# Binding a Knr4/Smi1-like domain, side chain by side chain

A tyrosine on a strand marks this site on the target, a Knr4/Smi1-like domain-containing protein from Bacteroidota. The structures and binding effects described here all come from computation, and none has been measured.

Target sequence: MTNNFKNKVDSYLSSEIGKLFIRYKNDAKDIDYTEKELGITIDDALKYVLLTYGGAYIGVDLSPCSKDPNNKNQETILDYTKSIRDYYKETNVCHSIQSGYVISIEGNGDIIFIDSENKVKIFYHDTNEEELLAKNFESFIIDSISIV

Starting minibinder, 66 residues: MQRYARLKERIREEARRMTPEVKEEMQGRATEKLVEQLVSSAKSKGIKTYEDRKAYVLEQLRKRKG

Backbone model:
């Protein structure tokens, strides 16, 4: 994780705009459990956000690894990734998710995920197409919160 | 042009349209950038109509301590 990423995220979430988007701080044990259960290594910048700010909104509505005690029905990265892998395995599409993990579910059912090469992608459920969004999580988030 | 980039532009357009209405209800205590982020959040949560997204925006702004 670069200092540029950390500084930009911290500045954003401490601002008048961003402080509304902070969520329940995740526990490192839940992150470790998610990695073990899915056979993945979660990006270090994503781990920083989850540990510090939870499944915050930072240009994307991040799924957490730890459930908020006040929201027992909350779905996690582990929950979403397992169900999405099963669904797309059965329908034989979005093959990249089988070794990747979901980081956000858009309200229309499209998924934003990280593949085995640490690239950030979206899968459009209506056309069954993947689009590359960024080369890594840090670039994706910096672009998503930039005022351009 | 990427499909995702076009979706983001539609969010900016909606926020520009919504901001005068939000400012009226919030006594001027909103900016277009704040409304844009909240519209984006509402769409990510699957809130489907303009009026429901506006209600979400107002609800979030009312939660601010001030």
């Amino acid at each position: 994780m670069t200092n540029n990423f950390k500084n930009k995220v911290d500045s954003y979430l401490s601002s008048e705009i961003g402080k509304l988007f902070i969520r329940y701080k995740n526990d490192a044990k839940d992150i470790d459990y998610t990695e073990k259960e899915l056979g993945i290594t979660i990006d270090d910048a994503l781990k920083y956000v989850l540990l510090t700010y939870g499944g915050a909104y930072i240009g994307v509505d991040l799924s957490p690894c730890s459930k908020d005690p006040n929201n027992k029905n909350q779905e996690t990265i582990l929950d979403y990734t397992k169900s999405i892998r099963d669904y797309y395995k059965e329908t034989n599409v979005c093959h990249s998710i089988q070794s990747g993990y979901v980081i956000s579910i858009e309200g229309n059912g499209d998924i934003i995920f990280i593949d085995s090469e640490n690239k950030v992608k979206i899968f459009y459920h209506d056309t069954n197409e993947e689009e590359l969004l960024a080369k890594n999580f840090e670039s994706f988030i910096i672009d998503s919160i930039s005022i351009v | 042009m990427q499909r995702y980039a076009r979706l983001k532009e539609r969010i900016r357009e909606e926020a520009r349209r919504m901001t005068p209405e939000v400012k009226e209800e919030m006594q001027g205590r909103a900016t277009e950038k704040l409304v844009e982020q909240l519209v984006s959040s509402a769409k990510s949560k699957g809130i489907k109509t303009y009026e429901d997204r506006k209600a979400y925006v107002l609800e979030q702004l009312r939660k601010r301590k001030g």

Binder helix 1 meets that tyrosine, target Y124, and its hydrophobic and acidic neighbours. Helix 2 crosses target I17, F21 and Y57, while helix 3 reaches target E16 and L20. Every edit is to the binder, and each mutant is made from and compared with the running best, initially the starting design.

## The strand patch and the target helix

What does Y4F, which removes a hydroxyl from helix 1, do?

Result: A large predicted loss. Binder Y4 rests against target I122, L133 and F140, and its backbone hydrogen-bonds to target Y124 and E131. The mutant cannot be placed reliably. Phenylalanine keeps both ring and backbone, so these contacts do not explain the loss.

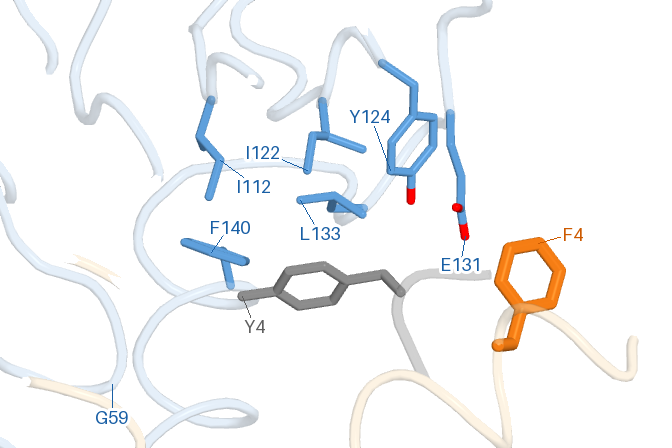
Y4F laid onto the earlier pose, with the old side chain gray, the new one orange and target residues, including I122, Y124, L133 and F140, blue. Throughout, dashed lines are the polar contacts of just the one model drawn; the text follows the consensus of the predictions, so the two can differ.

How does Q2S + E36L + R64V, spanning the N-terminal loop and helices 2 and 3, fare?

Result: The modelled interface improves greatly, and this becomes the running best. Binder V64 gives up arginine's salt bridge to target E16 but adds I17 to its packing against E16 and L20, plausibly suiting this largely nonpolar surface. Binder S2 hydrogen-bonds to target E131, where glutamine only packed, and binder L36 grazes target I147. No edit can be credited alone.

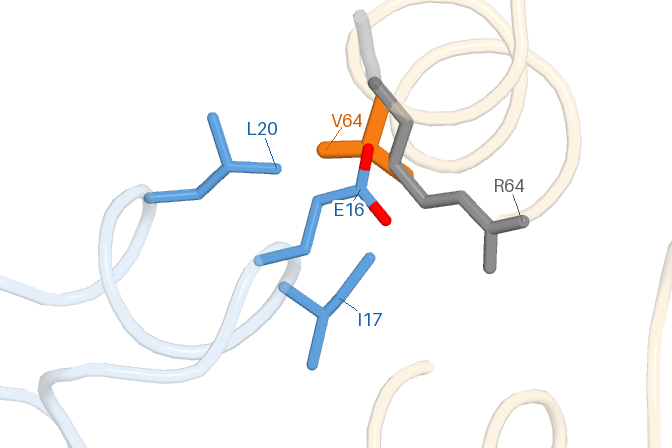
R64V beside target E16, I17 and L20, with the old binder laid onto the new pose.

What if V64L lengthens that helix 3 side chain?

Result: Predicted binding is essentially unchanged, and V64 stays. Leucine covers the same target E16, I17 and L20, suggesting that either aliphatic side chain fits.

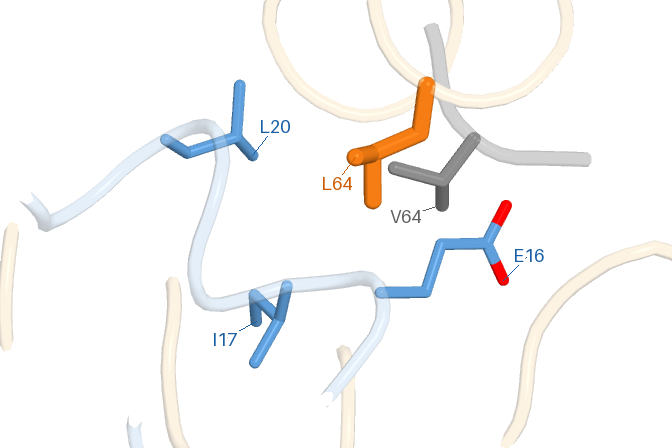
V64L beside target E16, I17 and L20.

What follows from L7A + Y56L + L61F, in helices 1 and 3?

Result: The modelled interface deteriorates sharply. Binder F61 meets target I17 more fully than leucine did, but binder A7 loses a faint touch on target Y124. Binder position 56 has no lasting target contact either way, so disturbed packing within the binder may contribute.

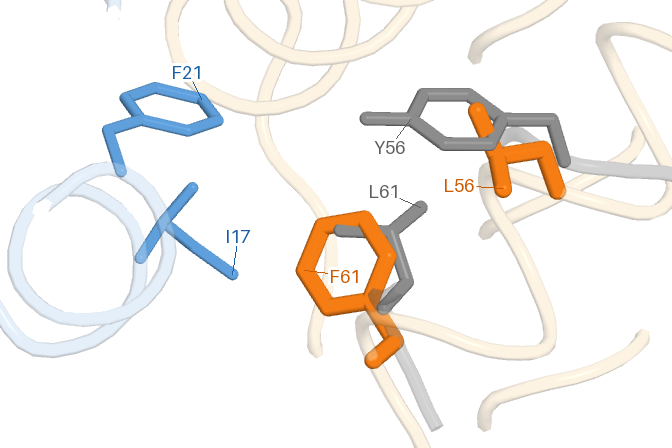
L61F and Y56L, with target I17 and F21.

In the same helices, what does L7M + K8E + V64Y do?

Result: The predicted loss is large, with no dependable placement of the binder. E8 reverses a charge on the binder helix facing the target's acidic residues, and Y64 puts a bulky ring where valine met the target helix. Either could be responsible.

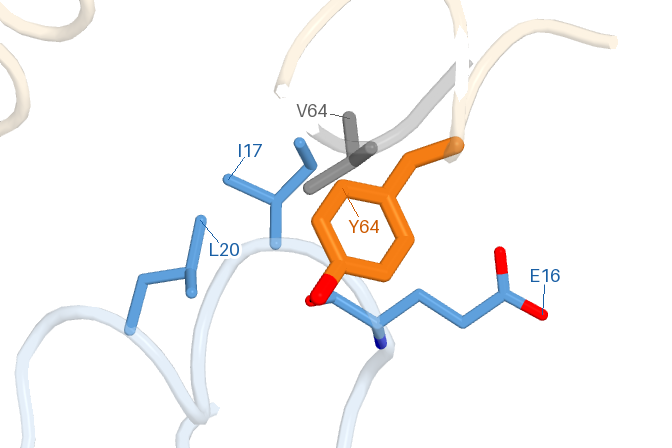
V64Y beside target E16, I17 and L20.

## Helix 2 and its surroundings

How does the binder respond to R3M + Q37W + G46L, in helix 1, helix 2 and the following loop?

Result: A large predicted loss, and the bound arrangement is uncertain. Methionine cannot reproduce binder R3's salt bridge to target D126. The other edits add bulk where the binder only brushed the target, but their effects cannot be separated.

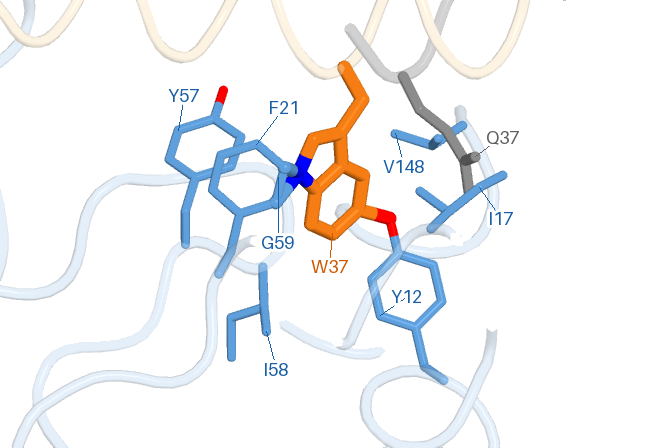
Q37W among target Y12, I17, F21 and Y57.

What happens when L34E puts an acid on helix 2?

Result: A predicted gain, and E34 joins the running best. Like leucine, it lies against target I17, but it also brings a negative charge near target E16. That would normally be unfavorable, so its own contacts do not explain the gain. Elsewhere, binder Q37 picks up packing against target I17 as binder V64 loses it.

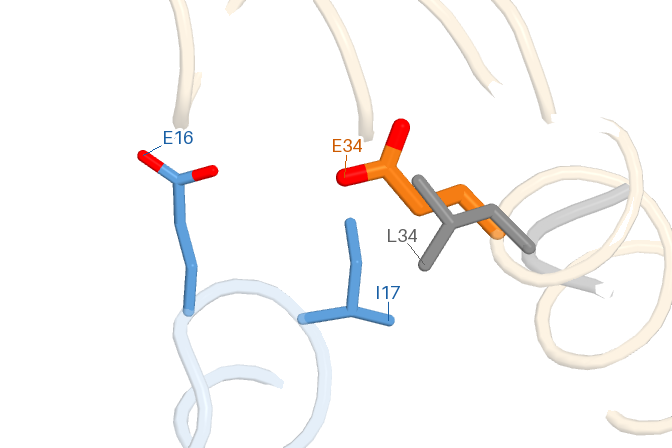
L34E beside target E16 and I17.

What about R3H + E34K + Q37W, which includes a reversal of that charge?

Result: The modelled interface deteriorates greatly. Binder K34 forms a salt bridge with target E16, though binder K65 loses its own, and binder W37 covers target Y12, I17 and F21. Binder H3 stays against target Y124 but lacks arginine's links to target D126 and T127, which may outweigh the additions.

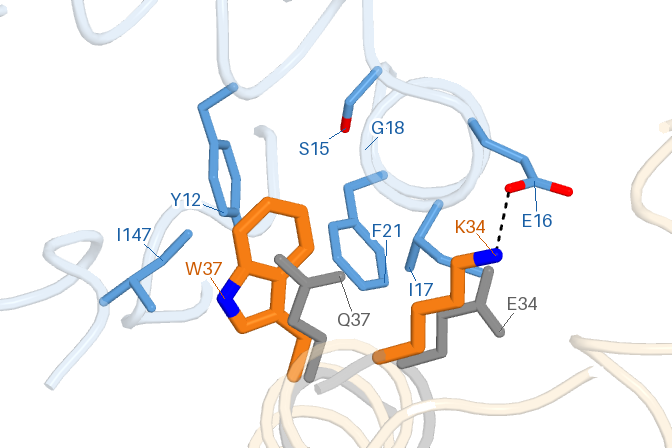
Q37W and E34K near target Y12, E16, I17 and F21.

Where does K43Y + K48R + E59S, running from helix 2 into helix 3, lead?

Result: The modelled interface improves, and all three edits carry forward. Binder position 43 still only skims target G107, while positions 48 and 59 make no steady contact. The effect may be indirect: binder R3 gains a salt bridge to target D110, and binder Y4 gains packing against target I112.

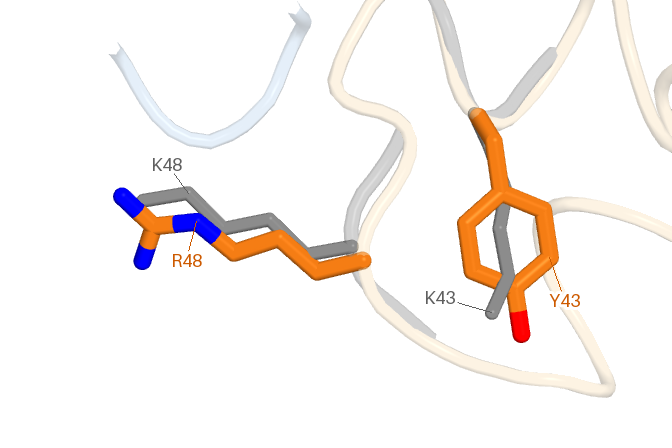
K43Y and K48R, with no target residue close enough to be drawn.

## The binder's N-terminal end

What does Y4V, trading a ring for a small branched side chain, do?

Result: A predicted loss. Binder V4 still reaches target I122 and L133, but loses I112, F140 and the backbone hydrogen bond to Y124. Valine appears too short to span this patch.

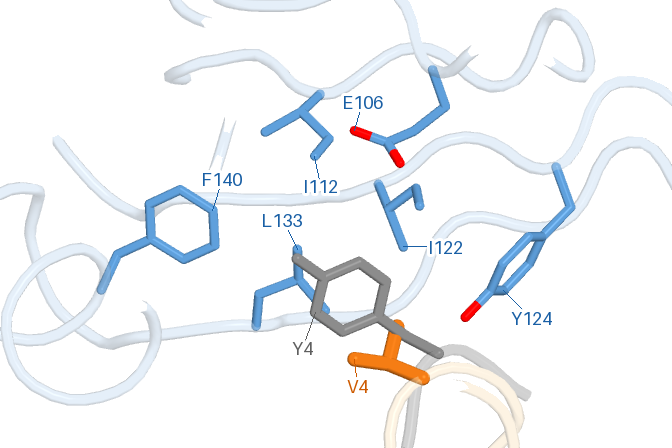
Y4V among target I112, I122, Y124, L133 and F140.

How does S2M, in the preceding loop, compare?

Result: The modelled interface holds about level, and S2 is retained. Serine's hydrogen bond to target E131 gives way to a glancing contact, while the backbone of binder Y4 gains a bond to that glutamate, perhaps compensating.

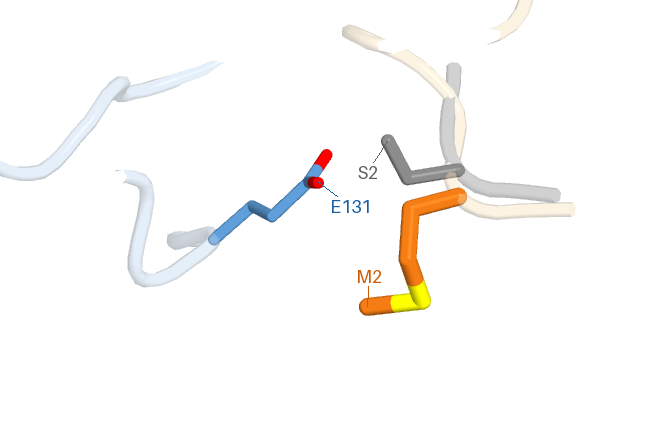
S2M beside target E131.

## The aromatic surface and the acidic rim

What comes of L7H + S41F + V64H, which places a ring on each helix?

Result: A large predicted loss. Binder F41 contacts target F21 and Y57, as serine did, but binder L38 loses target F21 and binder Q37 loses target V148. The larger ring may displace its neighbours, although binder H64 also lets go of target E16.

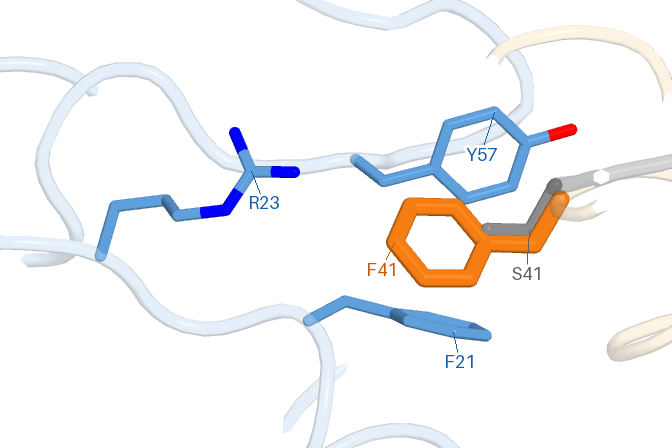
S41F beside target F21, R23 and Y57.

What does R3W + Y4E + S41W do across helices 1 and 2?

Result: The modelled interface deteriorates severely. Binder W3 keeps target Y124 but forfeits the salt bridges to D110 and D126. Binder E4 hardly engages the hydrophobic patch, probably a poor home for a carboxylate. Binder W41 adds contact with target L20 without rescuing the mutant.

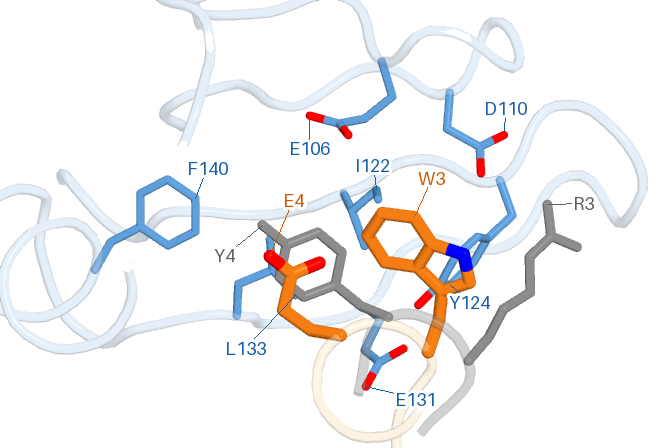
Y4E and R3W near target D110, Y124, L133 and F140.

What if R3E + K8W + K65Y replaces positive residues on helices 1 and 3?

Result: The mutant shows a predicted loss. Binder E3 loses the salt bridges to target D110 and D126, and binder Y65 loses that to target E16. Binder W8 lies against target I147 and V148 but lacks lysine's hydrogen bond to the target G59 backbone. A poorer charge match is a likely contributor.

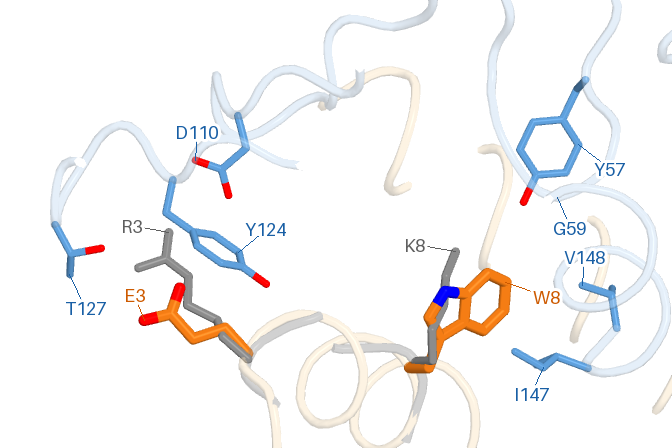
R3E and K8W near target G59, D110, Y124, I147 and V148.

How does R3K + S44A + S59E, with an edit on each helix, turn out?

Result: There is no appreciable predicted change, so the running best stands. Binder K3 keeps target Y124 and the D126 salt bridge, though not D110. Binder A44 preserves the packing against target Y57 and the main-chain hydrogen bond with G107, suggesting that serine's hydroxyl is dispensable.

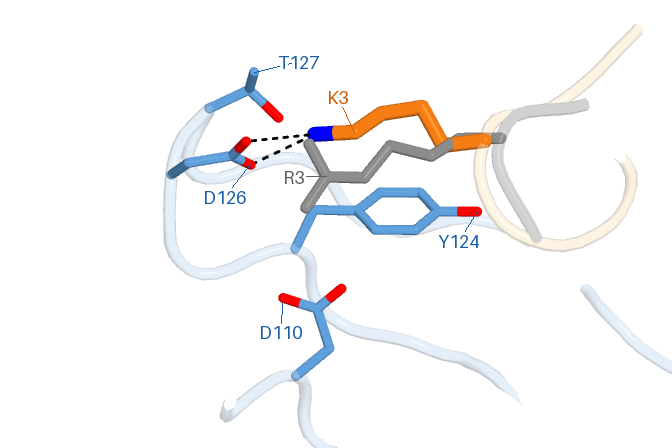
R3K beside target D110, Y124, D126 and T127.

What is the effect of Q37W + S41Y + V64H, on helices 2 and 3?

Result: The modelled interface deteriorates. Binder W37 spreads over a broad surface including target Y12, Y57 and I147, while binder Y41 and H64 hydrogen-bond to target R23 and E16, respectively. However, binder L38 loses target F21, binder S44 loses target Y57, and binder K65 loses its salt bridge. New contacts seem to come at the expense of existing ones.

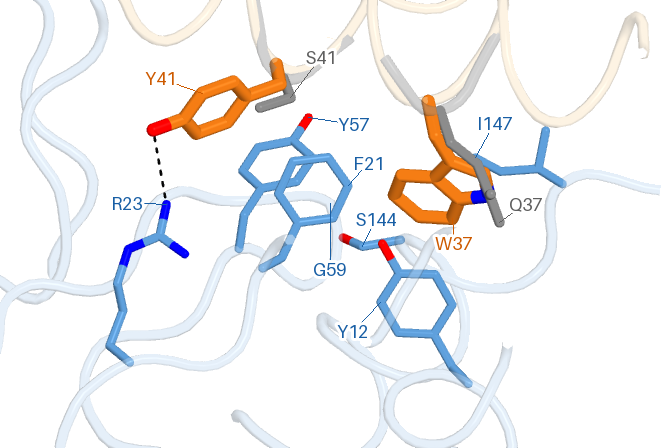
Q37W and S41Y among target Y12, F21, R23, Y57 and I147.

What about Y4R + Q27K + S41A, in helix 1, a loop and helix 2?

Result: A predicted loss. Binder R4 pairs with target E106 but retains only L133 of the hydrophobic patch. Binder A41 keeps serine's packing partners and K27 makes no steady contact, so the missing tyrosine is the likeliest cause, though it is not isolated here.

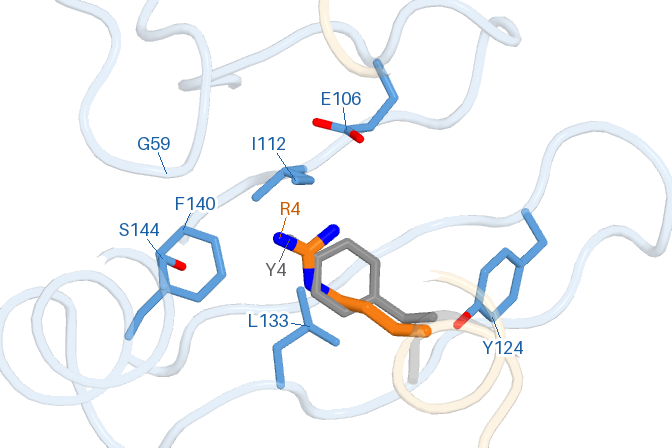
Y4R near target E106, I112, Y124, L133 and F140.

How does L7Y + S44Q + G46L, enlarging residues in helix 1 and around the end of helix 2, fare?

Result: The predicted loss is large. Binder Q44 reaches target D61 but loses the main-chain hydrogen bond with target G107, against which binder L46 now rests. Added bulk may hinder the close approach of the backbones. Binder position 7 only grazes target E106 before and after.

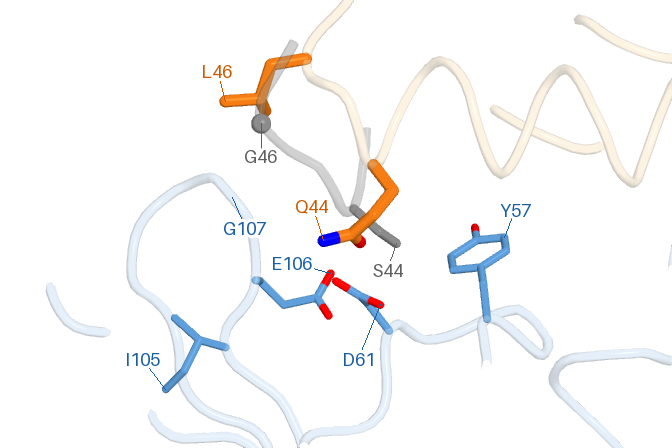
S44Q and G46L beside target Y57, D61 and G107.

## The whole interface

The best design overall is the start with Q2S + L34E + E36L + K43Y + K48R + E59S + R64V, which together give a large predicted gain.

Final sequence: MSRYARLKERIREEARRMTPEVKEEMQGRATEKEVLQLVSSAYSKGIRTYEDRKAYVLSQLRKVKG

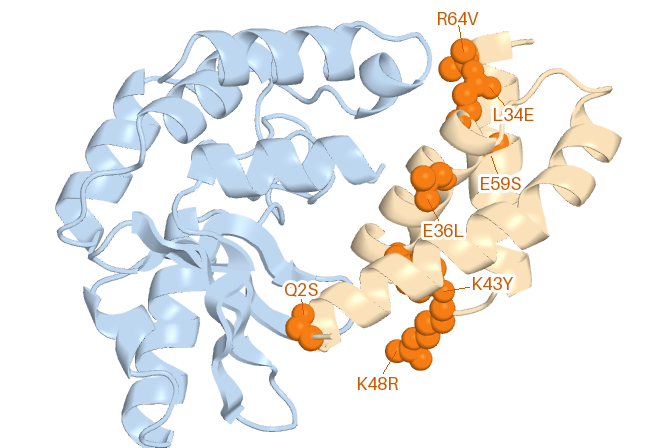
The final complex, with the target pale blue, the binder pale orange and side chains that differ from the start as orange spheres.

The predictions favor tyrosine at binder position 4, spanning target I112, I122, L133 and F140; even phenylalanine is no substitute. Beside it, they favor arginine or lysine at position 3, lying along target Y124 and pairing with D126. Binder K8 and K65 supply further polar links, though neither is edited alone.

Along helix 2, the favored binder has glutamate at 34, glutamine at 37 and leucine at 38 against the target helix, with small residues at 41 and 44 against target Y57. At binder position 64, valine or leucine suits the surface around target L20.

The predictions disfavor removing the positive charge at binder position 3, placing rings at 37, 41 or 64, and adding bulk near target G107, although all of these warnings rest on combined edits. Overall, they favor a binder that covers the hydrophobic patch, matches the acidic rim and keeps its side chains compact where the backbones meet.